The target was a MafI family immunity protein from Hafnia. Its binding site was a mostly helical surface, rich in glutamate and aspartate, with aromatic and other nonpolar side chains set among the acids.

Target sequence: MNIKYQEIENHLSSLLKALEQIFSSSEIAEVHEFIDYGEYGCALDTVMDIITDENKIINNYVLTKIINIYIIMDLDFDIARNKLSKYIIE

The starting design was a helical minibinder of 91 residues: SEEDEKRLRRQEKFIVEHSRDLPEEDRERGEEAYEAAREYLRRGDAERAFYILRRALLRVRLAAARAAGQREQARELEQQIEVLERDYRSR

All structures and effects described here were computed, and none was measured in an experiment. A script chose the mutations, and each trial was built on and compared with the best design so far, called the baseline.

In the starting model, binder helix 1 formed salt bridges from K6, R7, R10 and K13 to target E54, E33, E30 and D49, respectively. Binder F14 lay against target F34, C42, D45 and T46. From helix 3, binder R54 paired with target E33, and binder R61 with target E39.

The first trial, H18Y in helix 1, was predicted to be harmless but no help. The histidine had only grazed target C42, whereas the larger tyrosine ring rested against it. That closer contact apparently counted for little, and the starting design remained the baseline.

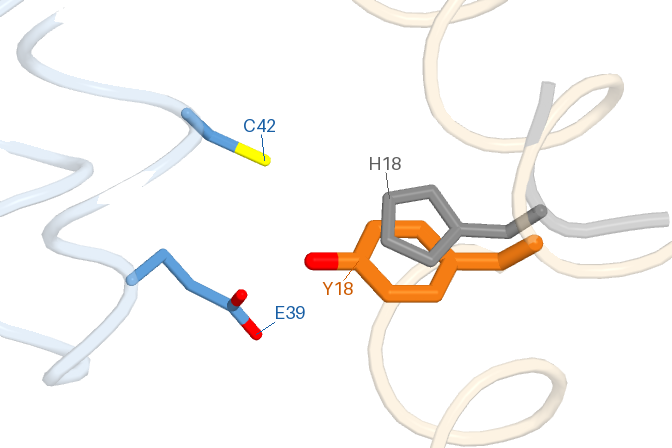
Binder mutation H18Y with target E39 and C42; in the close-ups the old side chain is gray, the new one orange and the target's residues blue. In every panel, a dashed line is a polar contact in that particular model; the discussion ignores those that don't recur across predictions.

Trial 2 made E3D, near the start of helix 1, and the modelled interface neither improved nor deteriorated. The glutamate had hydrogen-bonded to target S26 while sitting near the like charge of target E27. The shorter aspartate still touched S26 but lost both the bond and the unfavorable neighbor, changes that may have cancelled. E3 was retained.

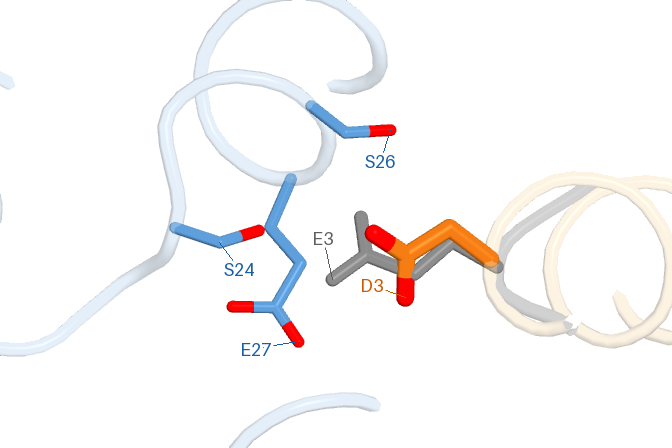
Binder mutation E3D with target S24, S26 and E27.

In trial 3, R10N in helix 1 was predicted to destabilize the complex severely. The arginine had bridged to target E30 and leaned against target I50, a dual role suited to a long chain with a charged tip. Asparagine has neither the reach nor the charge, which probably explains why the variant could not be placed reliably on the target. It was discarded.

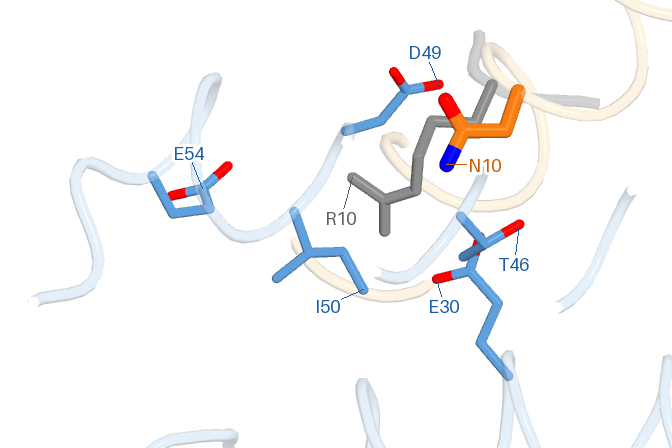
Binder mutation R10N with target E30, T46, D49, I50 and E54.

Trial 4 introduced K13Y, a turn further along the helix, and gave a large predicted loss. The lysine had formed a salt bridge with target D49, which a neutral, bulky ring cannot reproduce. No trustworthy binding mode emerged for the variant, so the missing charge pair was a likely cause, though poor fit of the ring was also possible. The baseline kept K13.

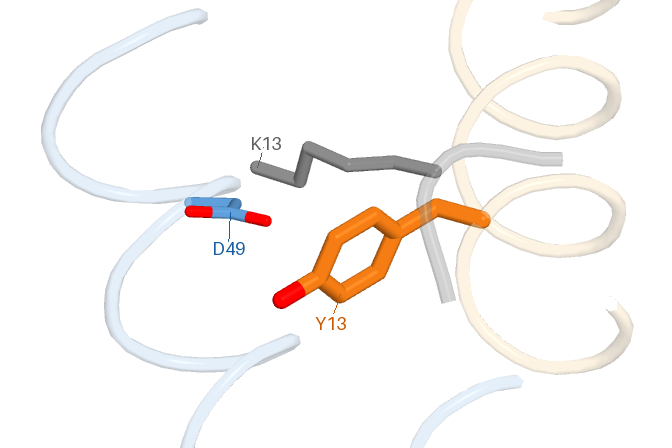
Binder mutation K13Y with target D49.

Trial 5 combined R7E in helix 1 with L84F in helix 4, and the pair badly underperformed in silico. Binder R7 had lain along target E30 and paired with target E33, while binder L84 had only brushed target Y37. The variant's position on the target was uncertain. A glutamate facing those acids would be expected to repel them, but its effect could not be separated from that of the phenylalanine. Neither mutation was kept.

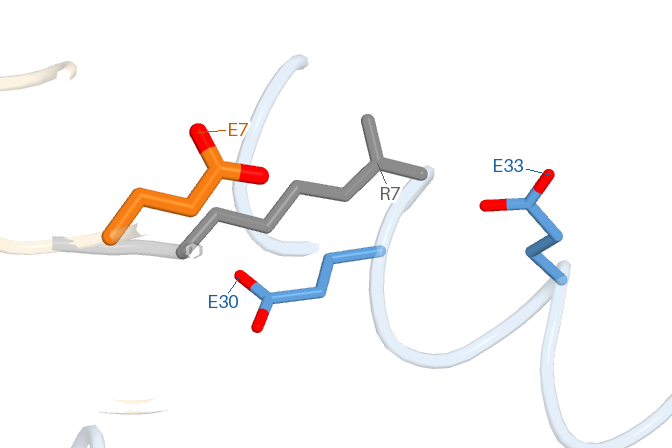
Binder mutation R7E with target E30 and E33.

In trial 6, V83K in helix 4 was predicted to stabilize the complex. The valine had made no lasting contact with the target, but the lysine reached target Y37, and binder Q80 settled against that tyrosine too. No salt bridge appeared, so the benefit may have come from a longer chain able to lie along an aromatic ring, perhaps helped by the acidic surroundings. This variant became the baseline.

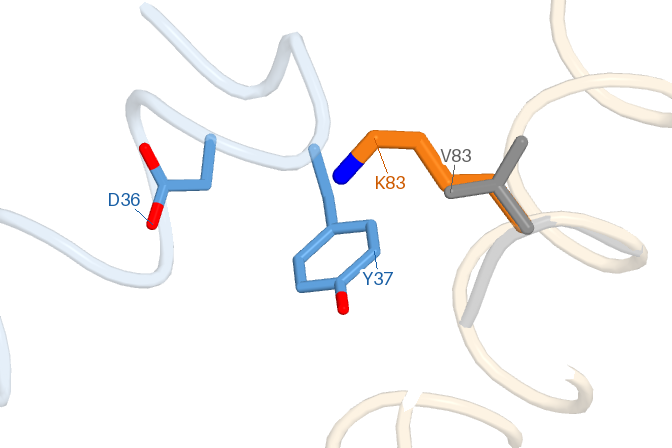
Binder mutation V83K with target D36 and Y37.

Trial 7 paired E3L in helix 1 with L58R in helix 3, and the modelled interface deteriorated. Binder L3 removed the like charge near target E27 and just skimmed target S26. Binder R58 kept the leucine's contact with target E39, added a salt bridge to it and reached target Y37. Elsewhere, however, binder K6 lost its packing against target E54, and binder Q80 and K83 lost theirs against Y37. Those losses may have outweighed the new bridge, and both mutations were dropped.

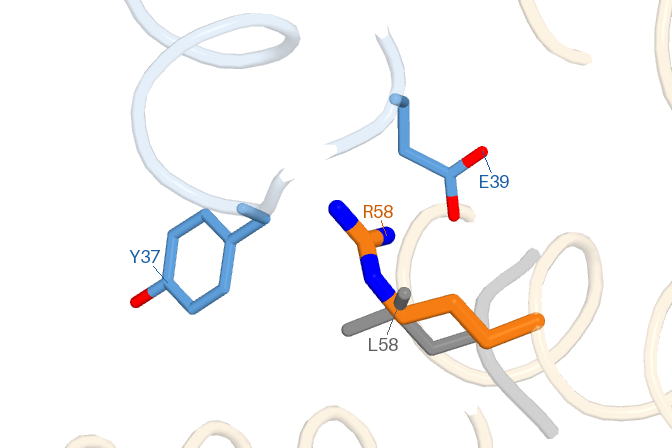
Binder mutation L58R with target Y37 and E39.

Trial 8, with F14W in helix 1 and L58F in helix 3, was predicted to be harmful. The tryptophan stayed against target D45 and hydrogen-bonded to target T46, but gave up the contacts that F14 had made with target F34 and C42. Binder F58 still met target E39 and also touched target Y37. Trading nonpolar packing for a hydrogen bond was a plausible cost, although neither mutation was tested alone. The baseline stood.

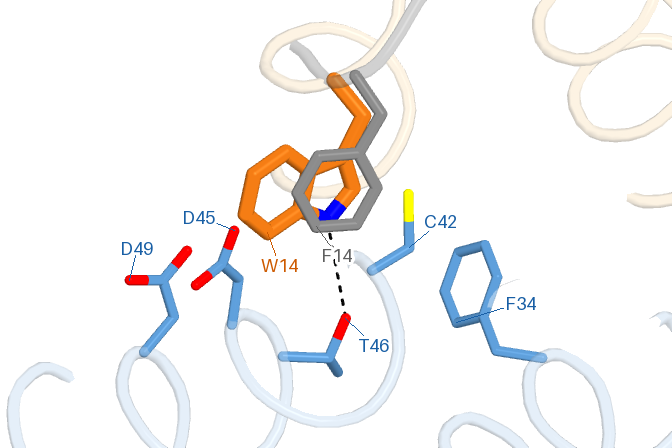
Binder mutation F14W with target F34, C42, D45, T46 and D49.

In trial 9, R54Q in helix 3 produced a large predicted gain. The arginine had contacted target E33 and F34, forming a salt bridge with the former, and the glutamine kept only the contact with F34. The contacts alone did not explain the result. Since binder R7 had been pairing with E33 from the start, another arginine there may have added more crowding than attraction, leaving a smaller, neutral side chain better suited. R54Q joined V83K in the baseline.

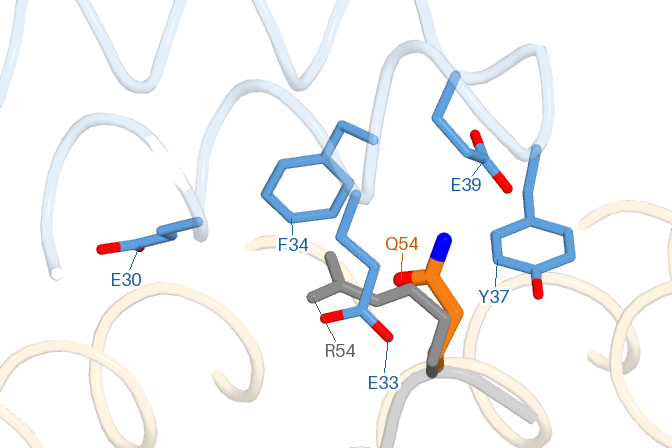
Binder mutation R54Q with target E30, E33, F34, Y37 and E39.

Trial 10 tested Q80L in helix 4, which performed about as well as the baseline in silico. Leucine lay against target Y37 as glutamine had, and binder Q54 picked up a contact with the same tyrosine. The amide at position 80 therefore seemed dispensable, but a nonpolar group of similar size offered no advantage and was not adopted.

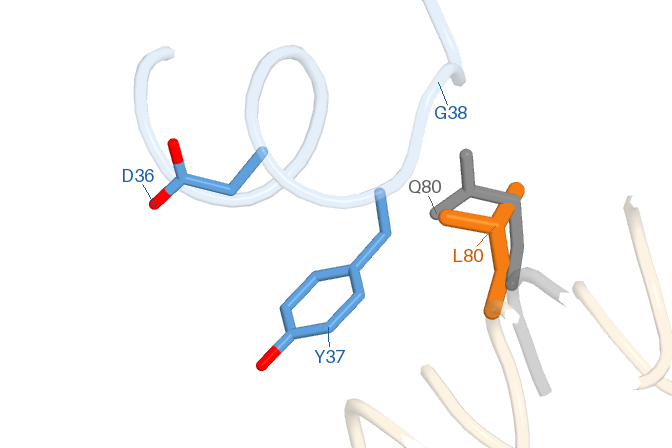
Binder mutation Q80L with target D36, Y37 and G38.

In trial 11, L84I in helix 4 brought neither a predicted gain nor a loss. In this baseline the leucine sat against target Y37, and isoleucine did the same. The contact evidently tolerated either branching pattern in a hydrophobic side chain of this size. L84 stayed.

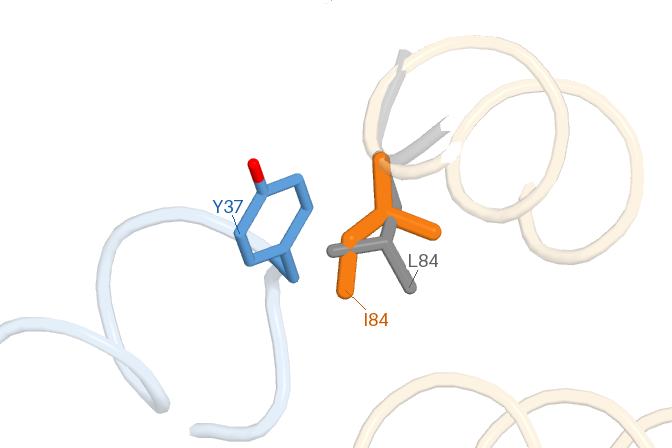
Binder mutation L84I with target Y37.

Trial 12 put R7W and R10D together in helix 1, and the modelled interface deteriorated sharply. The arginines had supplied salt bridges to target E33 and E30, along with contact to target I50, and the variant found no convincing docking position. Tryptophan cannot pair with an acid as arginine does, and aspartate would bring negative charge toward E30. Either could have contributed, and both were rejected.

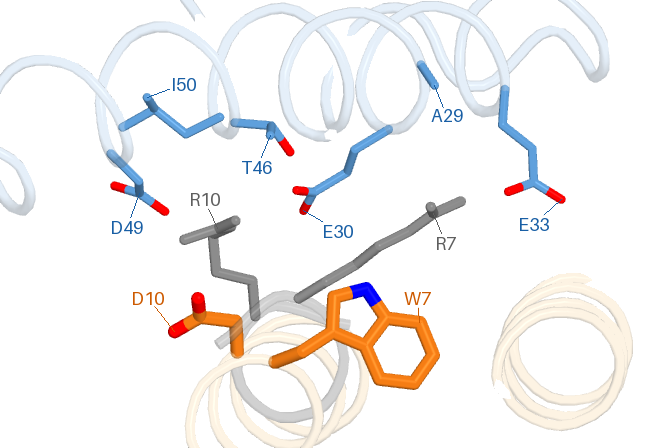
Binder mutations R7W and R10D with target A29, E30, E33, T46, D49 and I50.

Trial 13, R61E in helix 3 with D87N in helix 4, was predicted to be very harmful. Binder R61 had lain against target E39 in a salt bridge, and binder D87 had hydrogen-bonded to target Y37. The new complex was too uncertain for its contacts to be read. Charge reversal beside E39 was an obvious suspect, but asparagine is also a weaker hydrogen-bond acceptor than aspartate, so the blame could not be assigned. The baseline was unchanged.

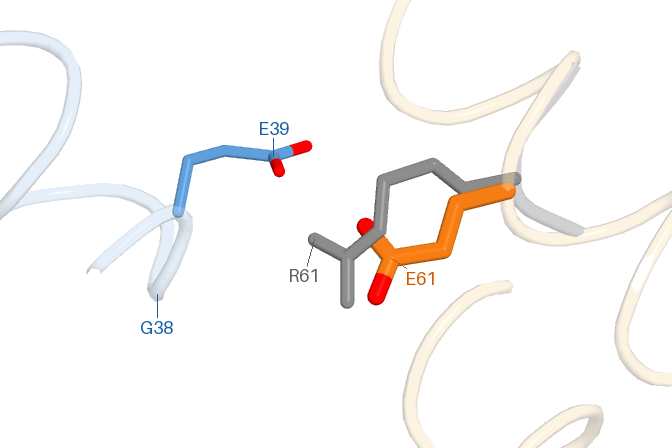
Binder mutation R61E with target G38 and E39.

In trial 14, R10E in helix 1 underperformed in silico by a wide margin. It put an acid where the arginine had paired with target E30 and touched target I50, and no dependable arrangement of the two proteins resulted. Glutamate is longer than the asparagine and aspartate tried earlier, yet all three variants fared very poorly. Their shared lack of positive charge was the simplest explanation, and R10 was kept.

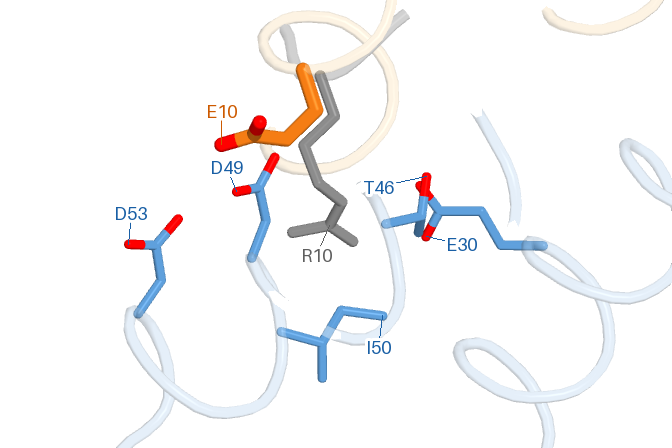
Binder mutation R10E with target E30, T46, D49, I50 and D53.

Trial 15 made D87I in helix 4, which was predicted to destabilize the complex greatly. Isoleucine still touched target Y37 but could not make the aspartate's hydrogen bond, and binder L57 lost its contact with target F34. Binder Q54 gained contact with Y37, and hydrogen bonds appeared from binder E3 to target S26 and from binder K83 to the backbone of target D36. These did not compensate, suggesting that the tyrosine needed a polar partner at position 87. The aspartate remained.

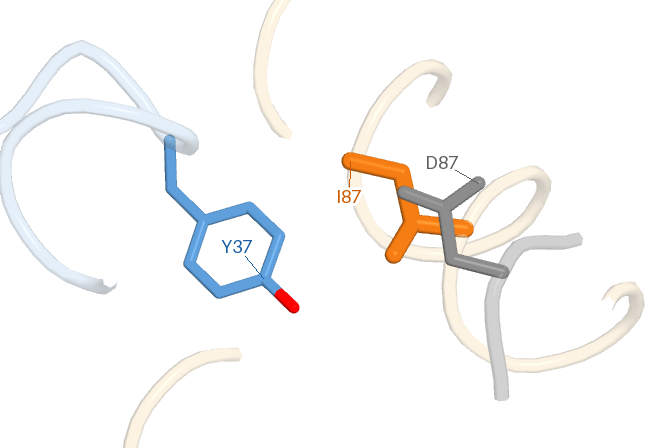
Binder mutation D87I with target Y37.

Trial 16 combined E12N in helix 1 with Q80Y in helix 4, and the variant outperformed the baseline in silico. Binder position 12 had no persistent target contact before or after. The new tyrosine kept the glutamine's contact with target Y37 and extended to target G38, while binder Q54 also came against Y37. A broad ring can cover the backbone exposed at a glycine, and this contact had been absent with leucine at position 80. That made Q80Y the likelier contributor, but E12N also removed a negative charge from a binder facing an acidic target, and the two were not separated. Both entered the baseline.

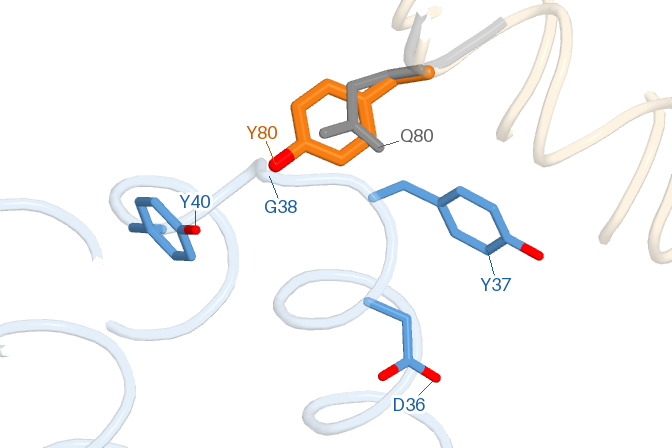
Binder mutation Q80Y with target D36, Y37, G38 and Y40.

In trial 17, E39R in binder helix 2 and R61D in helix 3 gave a heavy predicted loss. The binder's own E39 had not engaged the target steadily, whereas R61 had formed the salt bridge with the target's E39. The variant could not be docked with any certainty. As in trial 13, an acid at position 61 probably met repulsion, although each reversal came with a second mutation. The pair was set aside.

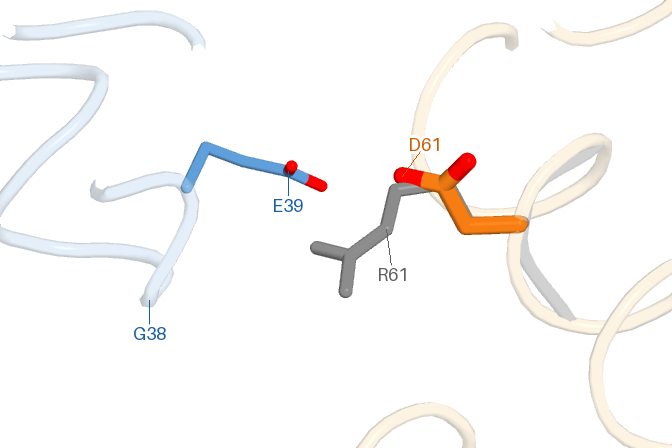
Binder mutation R61D with target G38 and E39.

Trial 18, E31R in helix 2 with R55L in helix 3, was predicted to be harmless, with no real benefit. Neither binder position held a steady contact with the target in either form. Changing charges away from the contact surface seemed to matter little, at least in this combination, and the mutations were not carried forward.

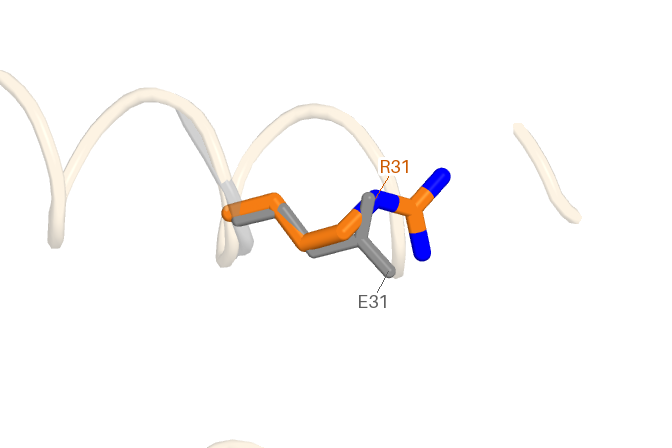
Binder mutation E31R, with no target residue close enough to be drawn.

Trial 19 introduced E47D in helix 3 and E76I in helix 4, leaving the modelled interface about as good as before. Binder position 47 made no regular contact as either acid. Binder E76 had lightly touched target Y5, and isoleucine let that marginal contact go at no apparent cost. The baseline was retained.

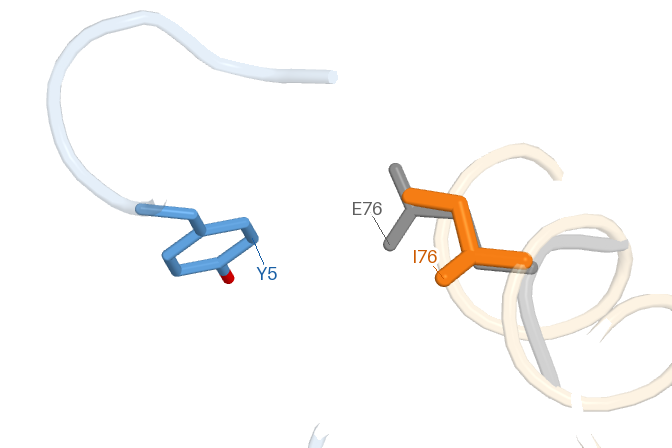
Binder mutation E76I with target Y5.

The best design overall came from trial 16. It carried E12N, R54Q, Q80Y and V83K, far outperformed the starting design in silico, and had a confidently predicted interface.

Final sequence: SEEDEKRLRRQNKFIVEHSRDLPEEDRERGEEAYEAAREYLRRGDAERAFYILQRALLRVRLAAARAAGQREQARELEQYIEKLERDYRSR

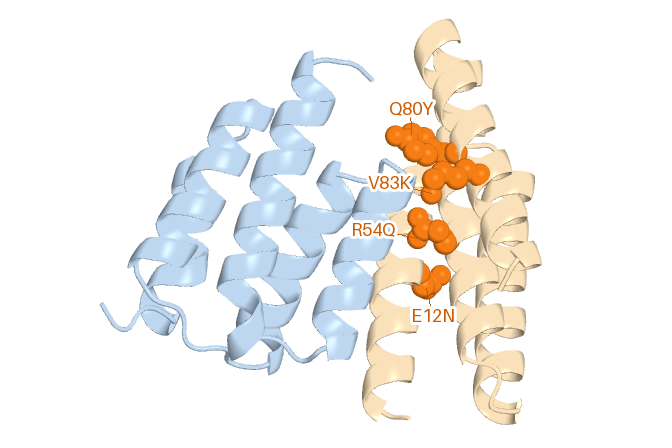
The whole final complex, with the target pale blue, the binder pale orange and the side chains that differ from the start as orange spheres.

Taken together, the predictions favored long, positive side chains aimed at particular target acids: binder K6 at E54, R7 at E33, R10 at E30, K13 at D49 and R61 at E39. Single mutations supported this most directly for R10 and K13. R7 and R61 were changed only alongside other residues, and K6 was never varied. Around target F34, the best model kept phenylalanine at binder position 14 and leucine at 57, with L58 nearby against target E39. At binder position 54, neutral glutamine was strongly preferred to arginine, even at the price of a salt bridge.

The predictions also favored surrounding target Y37 with binder helix 4: a long lysine at 83, leucine or isoleucine at 84, a hydrogen-bonding aspartate at 87 and, in company with E12N, a tyrosine at 80 that reached target G38. They disfavored neutral or acidic replacements for the tested basic residues of helix 1, variants with an acid at 61, a nonpolar side chain at 87, and larger rings at 14 and 58 together. Added positive charge was no general remedy on this acidic target, since the variant that gained a salt bridge from position 58 while losing packing elsewhere was predicted to bind less well.